Side-chain replacements in a minibinder against SufE

The target was the Fe-S cluster assembly protein SufE from Chromatiales.

Target sequence: MSDPKAAIAELNEEFAFFDDWTDRYQYIIDMGKQLPAFPADKQDDAHKFHGCQSQVWFDYAWDGDRLMLQGTSDATIVKGLIALLFRVYNGQTAEDILATDPELLDTLGLKAHLSANRATGLVGMIQKIRSIAAESGH

Starting binder: MTEDEKFMIEFMLDFGENYKKGKFKPGMIVMLFNPKHKKIMRKKLIKLIKKNRDKIEPDKLEQLEEVVKILEQ

In silico complex, binder last:
């Protein structure tokens, strides 16, 4: 598993193959199709991530010093964006997560191409992941 | 060769090597999954080889041509 900086570089390398945003958007959607299934018994209010217009469910656990992430959405593009975040953050140490540029959307060149609501929701999830890492005592 | 072309060549060589070893990185899985992505990659790789054939080492060129075949499937 790549560290977060290597994962960001790999994502930008992959995006460079696509000349227009429509193709990049579809690539993100297809990343969402590779996301592991989120447990149906956890698709409840306790695991709902608020701050998105779409239904988003989120869960995490520490496996030793590595943060393991689960999530899904009923919106195809949002599920893809979750998969993209997990490419960077899933299975990483708190130290490595916090060493990553918090402006991930800018780093991946996504900010100009997302609606304000989707950008705000995604920033909120980034902030949540980083707060989990910061509060872990690791 | 431009910096973007060098970058793409390195990406494709790594792709081919990992494919042969059965070590599928997440980006490889996504690109192989959707025929549209494979087609885009293949077209760009063919153009890249054609434009830069005389600037690519023979061993590397052979590896890139194998990747073209992988992307045709």
């Amino acid at each position: 598993m790549s560290d977060p900086k290597a994962a960001i570089a790999e994502l930008n390398e992959e995006f460079a193959f696509f000349d227009d945003w429509t193709d990049r958007y579809q690539y993100i959607i297809d990343m969402g199709k590779q996301l592991p299934a989120f447990p149906a018994d956890k698709q409840d209010d306790a695991h709902k991530f608020h701050g998105c217009q779409s239904q988003v469910w989120f869960d995490y656990a520490w496996d030793g010093d590595r943060l393991m992430l689960q999530g899904t959405s009923d919106a195809t593009i949002v599920k893809g964006l979750i998969a993209l975040l997990f490419r960077v953050y899933n299975g990483q140490t708190a130290e490595d997560i916090l060493a990553t540029d918090p402006e991930l959307l800018d780093t991946l060149g996504l900010k100009a191409h997302l609606s304000a609501n989707r950008a705000t929701g995604l920033v909120g999830m980034i902030q949540k992941i980083r707060s989990i890492a910061a509060e872990s005592g690791h | 060769m431009t910096e973007d072309e060098k970058f793409m060549i390195e990406f494709m060589l790594d792709f081919g090597e990992n494919y042969k070893k059965g070590k599928f990185k997440p980006g490889m899985i996504v690109m192989l999954f959707n025929p549209k992505h494979k087609k885009i990659m293949r077209k760009k790789l063919i153009k890249l080889i054609k434009k830069n054939r005389d600037k690519i080492e023979p061993d590397k060129l052979e590896q890139l041509e194998e990747v073209v075949k992988i992307l045709e499937q």

Nothing here was measured; every structure and outcome is a computed prediction.

The first variant, P26D with M31V in helix 2, ranked worse than the start. Binder Pro26 had rested against target Arg87, and binder Met31 against target Glu14, Phe17 and Tyr27. The variant could not be placed reliably, so lost nonpolar contact was only a possible explanation. The start remained the working design.

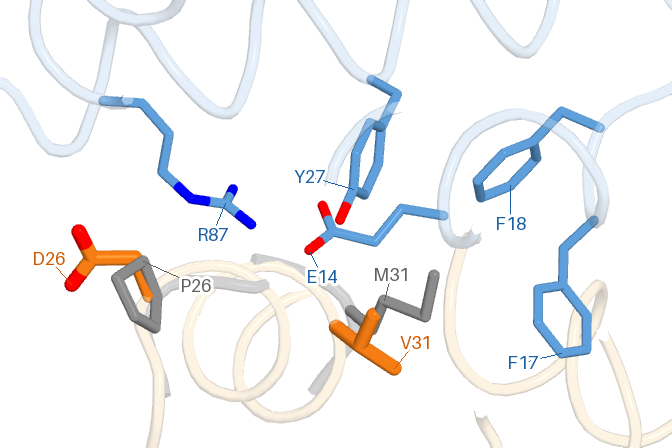
M31V and P26D near target Glu14, Phe17, Tyr27 and Arg87, with old side chains gray, new ones orange and target residues blue. Each close-up shows one of several predicted models, with close polar atoms joined by dashes; the discussion ignores those that don't recur across predictions.

F7Q in helix 1, paired with the loop replacement N34L, weakened predicted binding. Binder Phe7 had touched target Glu13, while Asn34 had hydrogen-bonded to target Asp30. A leucine side chain cannot make that bond, but the modelled complex was too uncertain to confirm a cause.

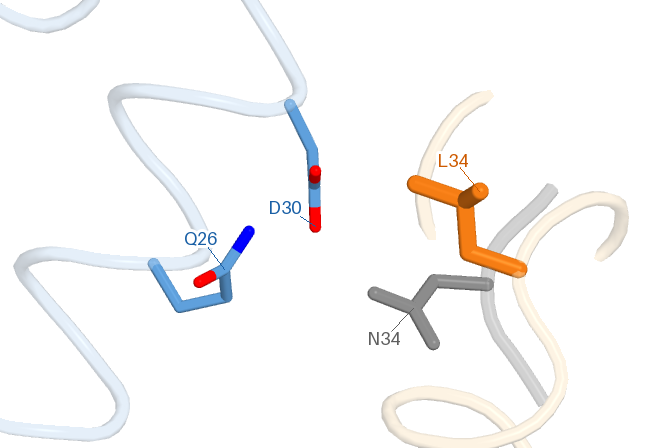
N34L beside target Gln26 and Asp30.

Together, D4K in helix 1 and F33N in helix 2 were predicted to be advantageous. Binder Asp4 had lacked a steady partner, and Lys4 only grazed target Ala16. Phe33 had lain against target Lys33, whereas Asn33 just brushed target Gln34. These faint contacts did not explain the gain. Both replacements entered the working design.

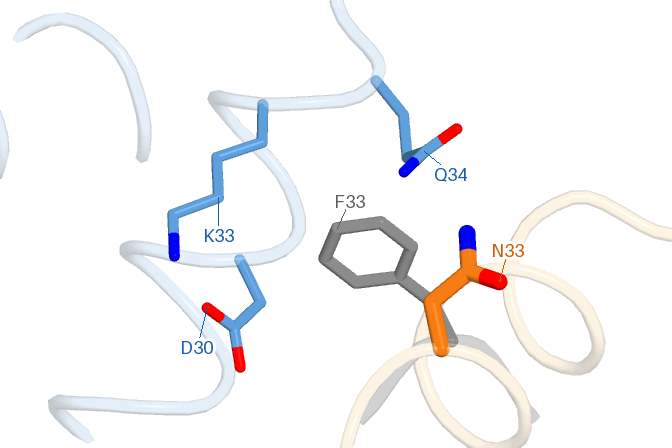
F33N near target Asp30, Lys33 and Gln34.

With F7R and M8Q in helix 1, the modelled interaction got much stronger. Binder Phe7 had by then only skimmed target Glu13, but Arg7 lay against it and formed a salt bridge. Gln8 kept methionine's contact with target Phe17 and added a hydrogen bond to the backbone of target Ala16. Elsewhere, the backbone of binder Gly27 gained a hydrogen bond to target Tyr27, while binder Met41 loosened from Phe17. Better polar pairing probably helped, though neither replacement was tested alone. Both were kept.

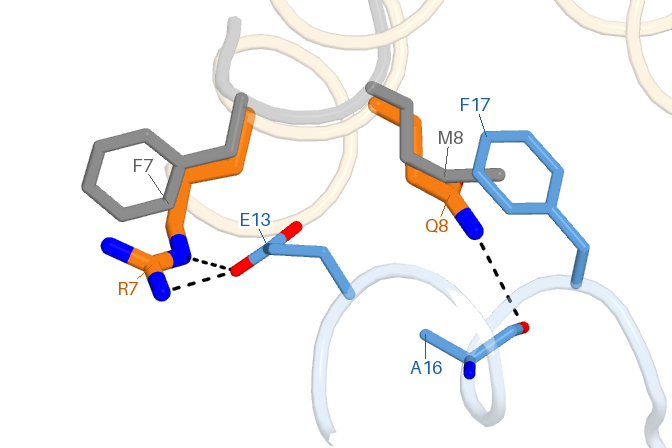
F7R and M8Q with target Glu13, Ala16 and Phe17.

The helix 2 pair G27K and V30T ranked far worse than the working design. Binder Lys27 reached target Glu10 and Glu14, forming a salt bridge with the former, but lacked glycine's backbone bond to Tyr27. Thr30 kept valine's contacts with target Tyr27, Asp30 and Met31 and hydrogen-bonded to Gln34. Binder Arg7 also lost its packing against target Glu13. The new polar contacts apparently did not repay the losses.

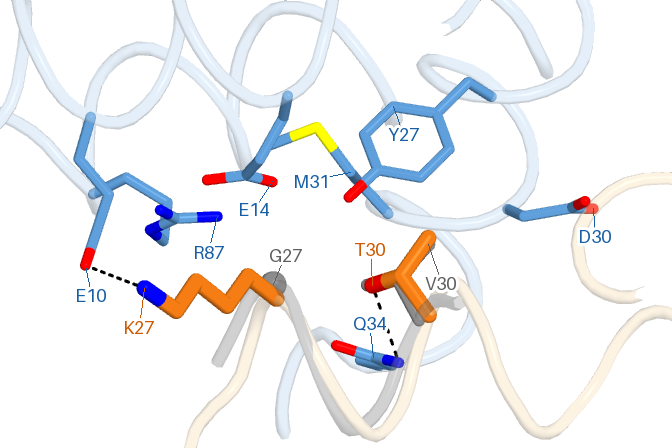
G27K and V30T among target Glu10, Glu14, Tyr27, Asp30, Met31 and Gln34.

H37Y, in helix 3, was inferior by the score. Binder His37 had nestled among target Phe18, Gln26 and Tyr27 while hydrogen-bonding to Asp30. Tyrosine also bonded to Asp30 and added bonds to the Gln26 and Tyr27 backbone. However, binder Gly27 lost its bond to Tyr27, and binder Ile40 its contact with target Asp23, suggesting that the larger ring disturbed the surrounding fit.

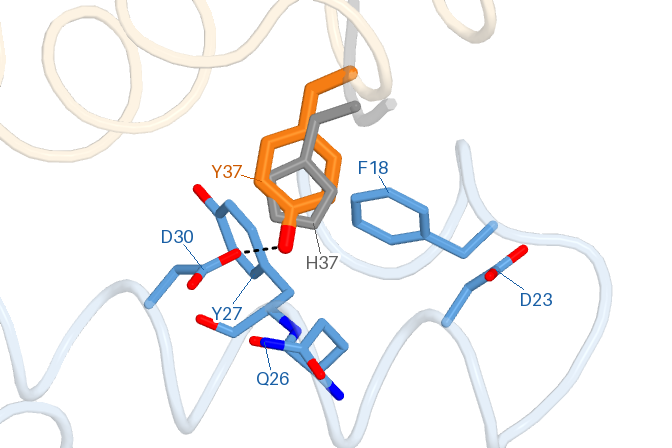
H37Y among target Phe18, Asp23, Gln26, Tyr27 and Asp30.

Combining F11L in helix 1 with H37F gave weaker predicted binding. Binder Leu11 still reached target Glu13 and Phe17 but no longer Glu14. Phe37 occupied histidine's site without its hydrogen bond to target Asp30. Either loss could have mattered, despite a new contact between binder Met31 and target Phe18.

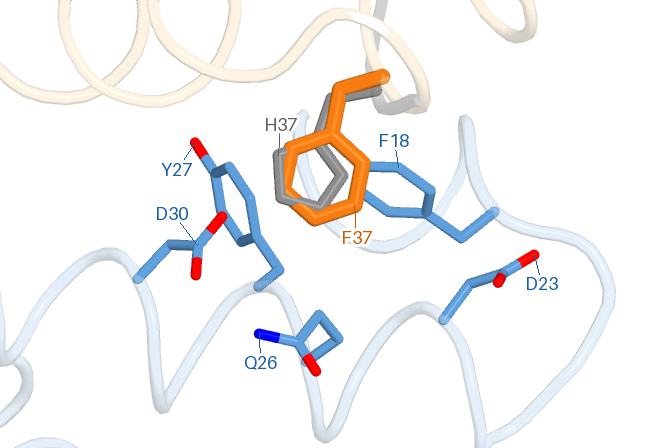
H37F with target Phe18, Gln26, Tyr27 and Asp30.

N34I in the loop and I40L in helix 3 were predicted to be severely damaging as a pair. Binder Asn34 had bonded to target Asp30, and Ile40 had leaned on target Phe18 and Asp23. No dependable arrangement emerged, as with the earlier variant lacking Asn34. That hinted at a need for its hydrogen bond, although both variants carried a second replacement.

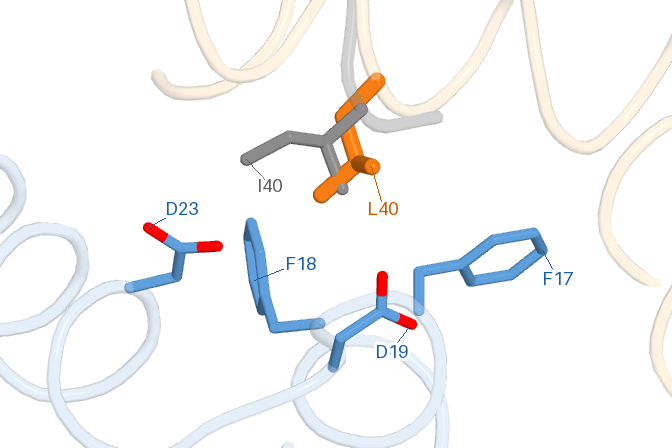
I40L near target Phe18 and Asp23.

A variant carrying P26Q and G27R in helix 2 ranked worse. Binder Gln26 kept only a trace of proline's contact with target Arg87. Arg27 traded the backbone bond to target Tyr27 for salt bridges with Glu13 and Glu14, while binder Arg7 lost its own bridge to Glu13. The arginines may have competed for that carboxylate.

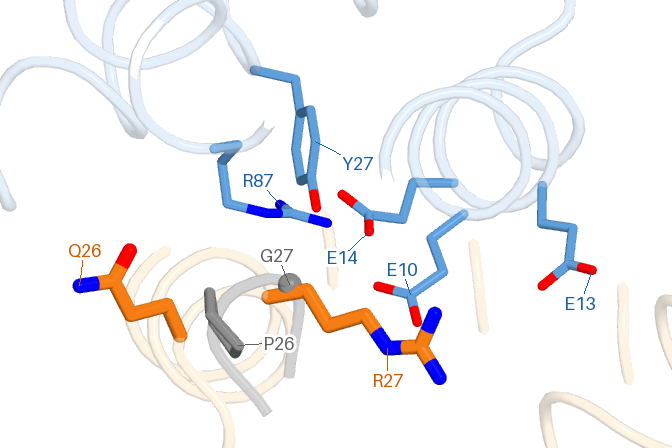
P26Q and G27R with target Glu13, Glu14, Tyr27 and Arg87.

R7A with Q8Y made the modelled interaction much weaker. Binder Ala7, short and uncharged, had no steady target contact. Tyr8 retained the backbone bond to target Ala16 but rested on that residue instead of Phe17. Binder Met41 regained Phe17, and binder Lys44 bonded to the Ala16 backbone. Losing the salt bridge to target Glu13 plausibly outweighed these gains, though tyrosine may have shared the blame.

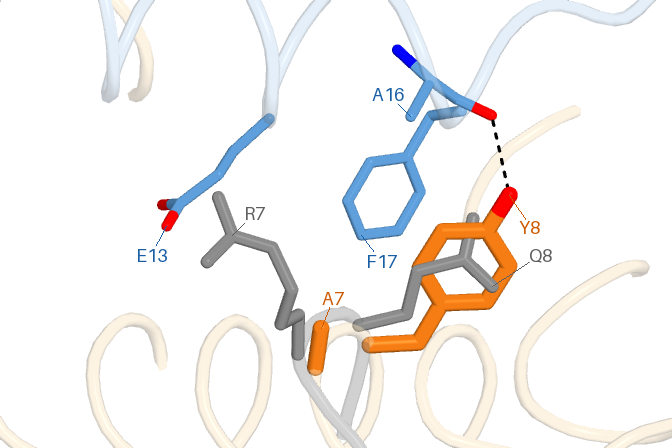
R7A and Q8Y beside target Glu13, Ala16 and Phe17.

On its own, M31L in helix 2 was inferior by the score. Binder Met31 had spanned target Glu14 and Tyr27; leucine kept Tyr27 but exchanged Glu14 for Phe18. Methionine's longer, unbranched chain seemed to suit this spot better.

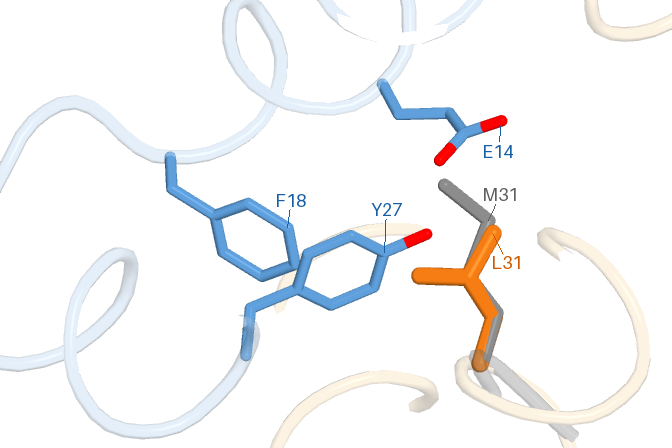
M31L with target Glu14, Phe18 and Tyr27.

M41L, in helix 3, strengthened predicted binding. Binder Met41 had hardly reached target Phe17, whereas leucine sat against both Phe17 and Phe18. Its compact, branched side chain probably fitted the neighbouring aromatic rings more snugly. Leu41 joined the working design.

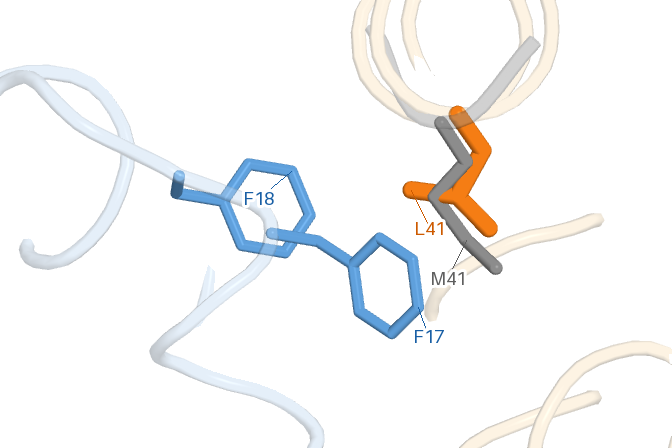
M41L beside target Phe17 and Phe18.

At the adjacent position, I40M ranked far worse. Like isoleucine, binder Met40 touched target Phe18 and Asp23, but binder Leu41 lost Phe18. The stiffer isoleucine may have helped hold this hydrophobic cluster in place.

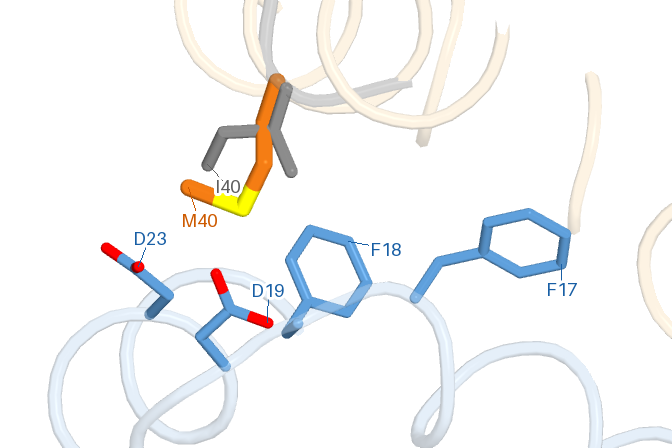
I40M near target Phe17, Phe18, Asp19 and Asp23.

V30Y in helix 2 was predicted to be highly damaging. Binder Val30 had fitted against target Tyr27, Asp30 and Met31, and tyrosine swapped the Asp30 contact for Gln34. Binder Ile29 lost Gln34, and Leu41 lost target Phe18, as though the bulky ring had shifted the binder.

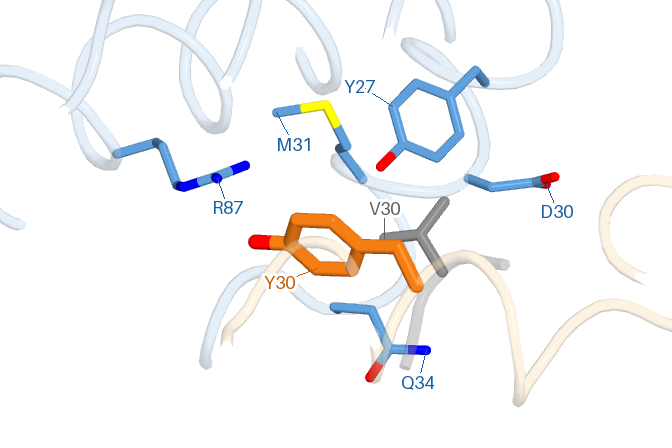
V30Y among target Tyr27, Asp30, Met31 and Gln34.

K44R in helix 3 was predicted to be tolerated, ranking about level with the working design. Both side chains lay along target Phe17 and formed a salt bridge with Asp19, so either long, positive residue appeared adequate. The binder kept Lys44.

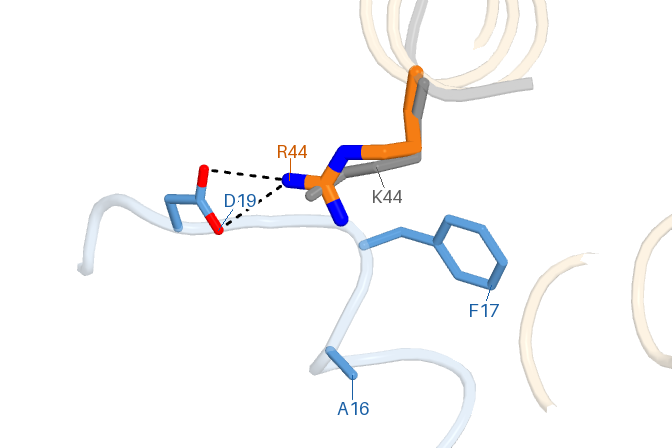
K44R with target Ala16, Phe17 and Asp19.

When M12L in helix 1 accompanied M31L, the modelled interaction got weaker. Binder Leu12 preserved the contact with target Phe17. Leu31 again moved from target Glu14 to Phe18, which binder Leu41 lost. Because M31L had already ranked worse alone, the effect of M12L remained unclear.

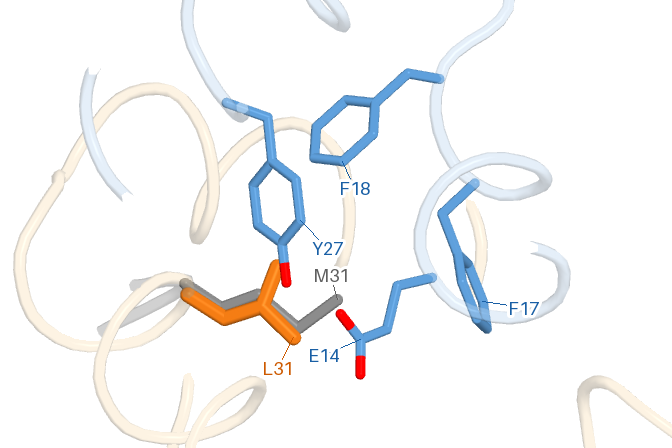
M31L near target Glu14, Phe17, Phe18 and Tyr27.

P26L plus H37M was far inferior by the score. Binder Leu26 kept target Arg87 and reached Gln34, which binder Ile29 lost. Met37 retained histidine's packing but not its hydrogen bond to target Asp30, and binder Met31 gained target Phe18. The missing bond, crowding near Gln34, or both could have been responsible.

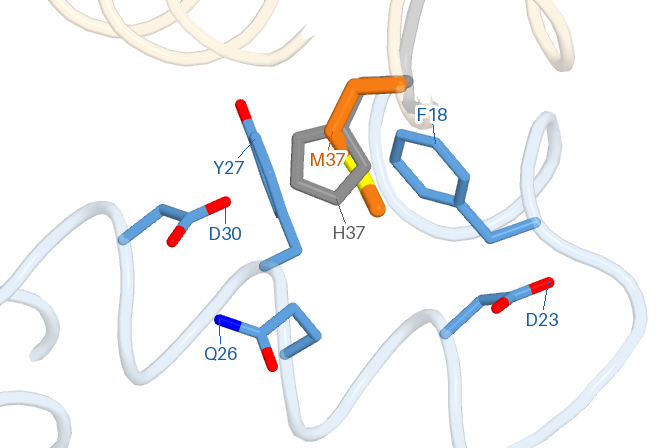
H37M among target Phe18, Gln26, Tyr27 and Asp30.

With M12I and Y19I in helix 1, predicted binding was much weaker. Binder Ile12 still met target Phe17, and neither residue at binder position 19 touched the target steadily. Apart from binder Leu41 losing target Phe18, the contacts offered little explanation for so large a drop.

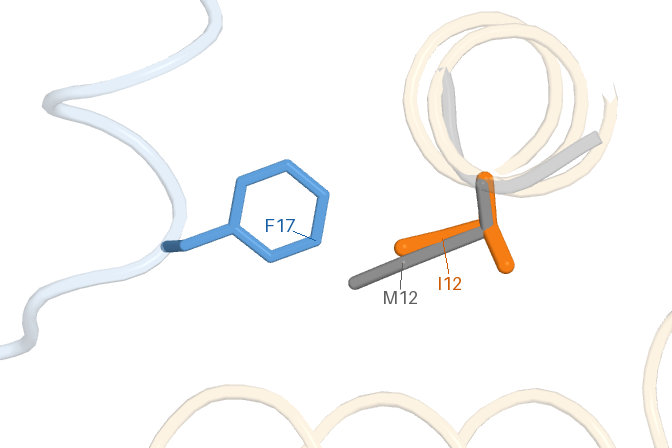
M12I beside target Phe17.

The best design overall carried D4K, F7R, M8Q, F33N and M41L. It ranked far better than the start, and its interface was predicted with confidence.

Final binder: MTEKEKRQIEFMLDFGENYKKGKFKPGMIVMLNNPKHKKILRKKLIKLIKKNRDKIEPDKLEQLEEVVKILEQ

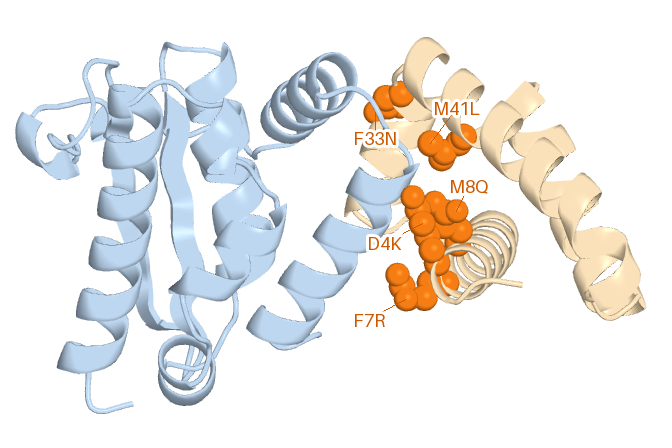
The final complex, with the target pale blue, the binder pale orange and side chains that differ from the start as orange spheres.

The predictions favored hydrophobic cover for target Phe17, Phe18 and Tyr27, supplied by binder Phe11, Met12, Val30, Met31, Ile40 and Leu41. Shape mattered: compact valine was preferred at 30, methionine at 31, isoleucine at 40 and leucine at 41. Binder Pro26 and Ile29 extended the packing to target Arg87 and Gln34.

Around that patch, the favored binder offered Arg7 to target Glu13, Gln8 to target Phe17, lysine or arginine at 44 to target Asp19, and hydrogen bonds from Asn34 and His37 to target Asp30. The predictions argued against tyrosine at binder position 30 or 37. On the less direct evidence of paired replacements, they also argued against long, positive residues in place of Gly27 and nonpolar ones at 34 or 37. Extra hydrogen bonds and salt bridges did not ensure a better rank when established contacts were lost along the way.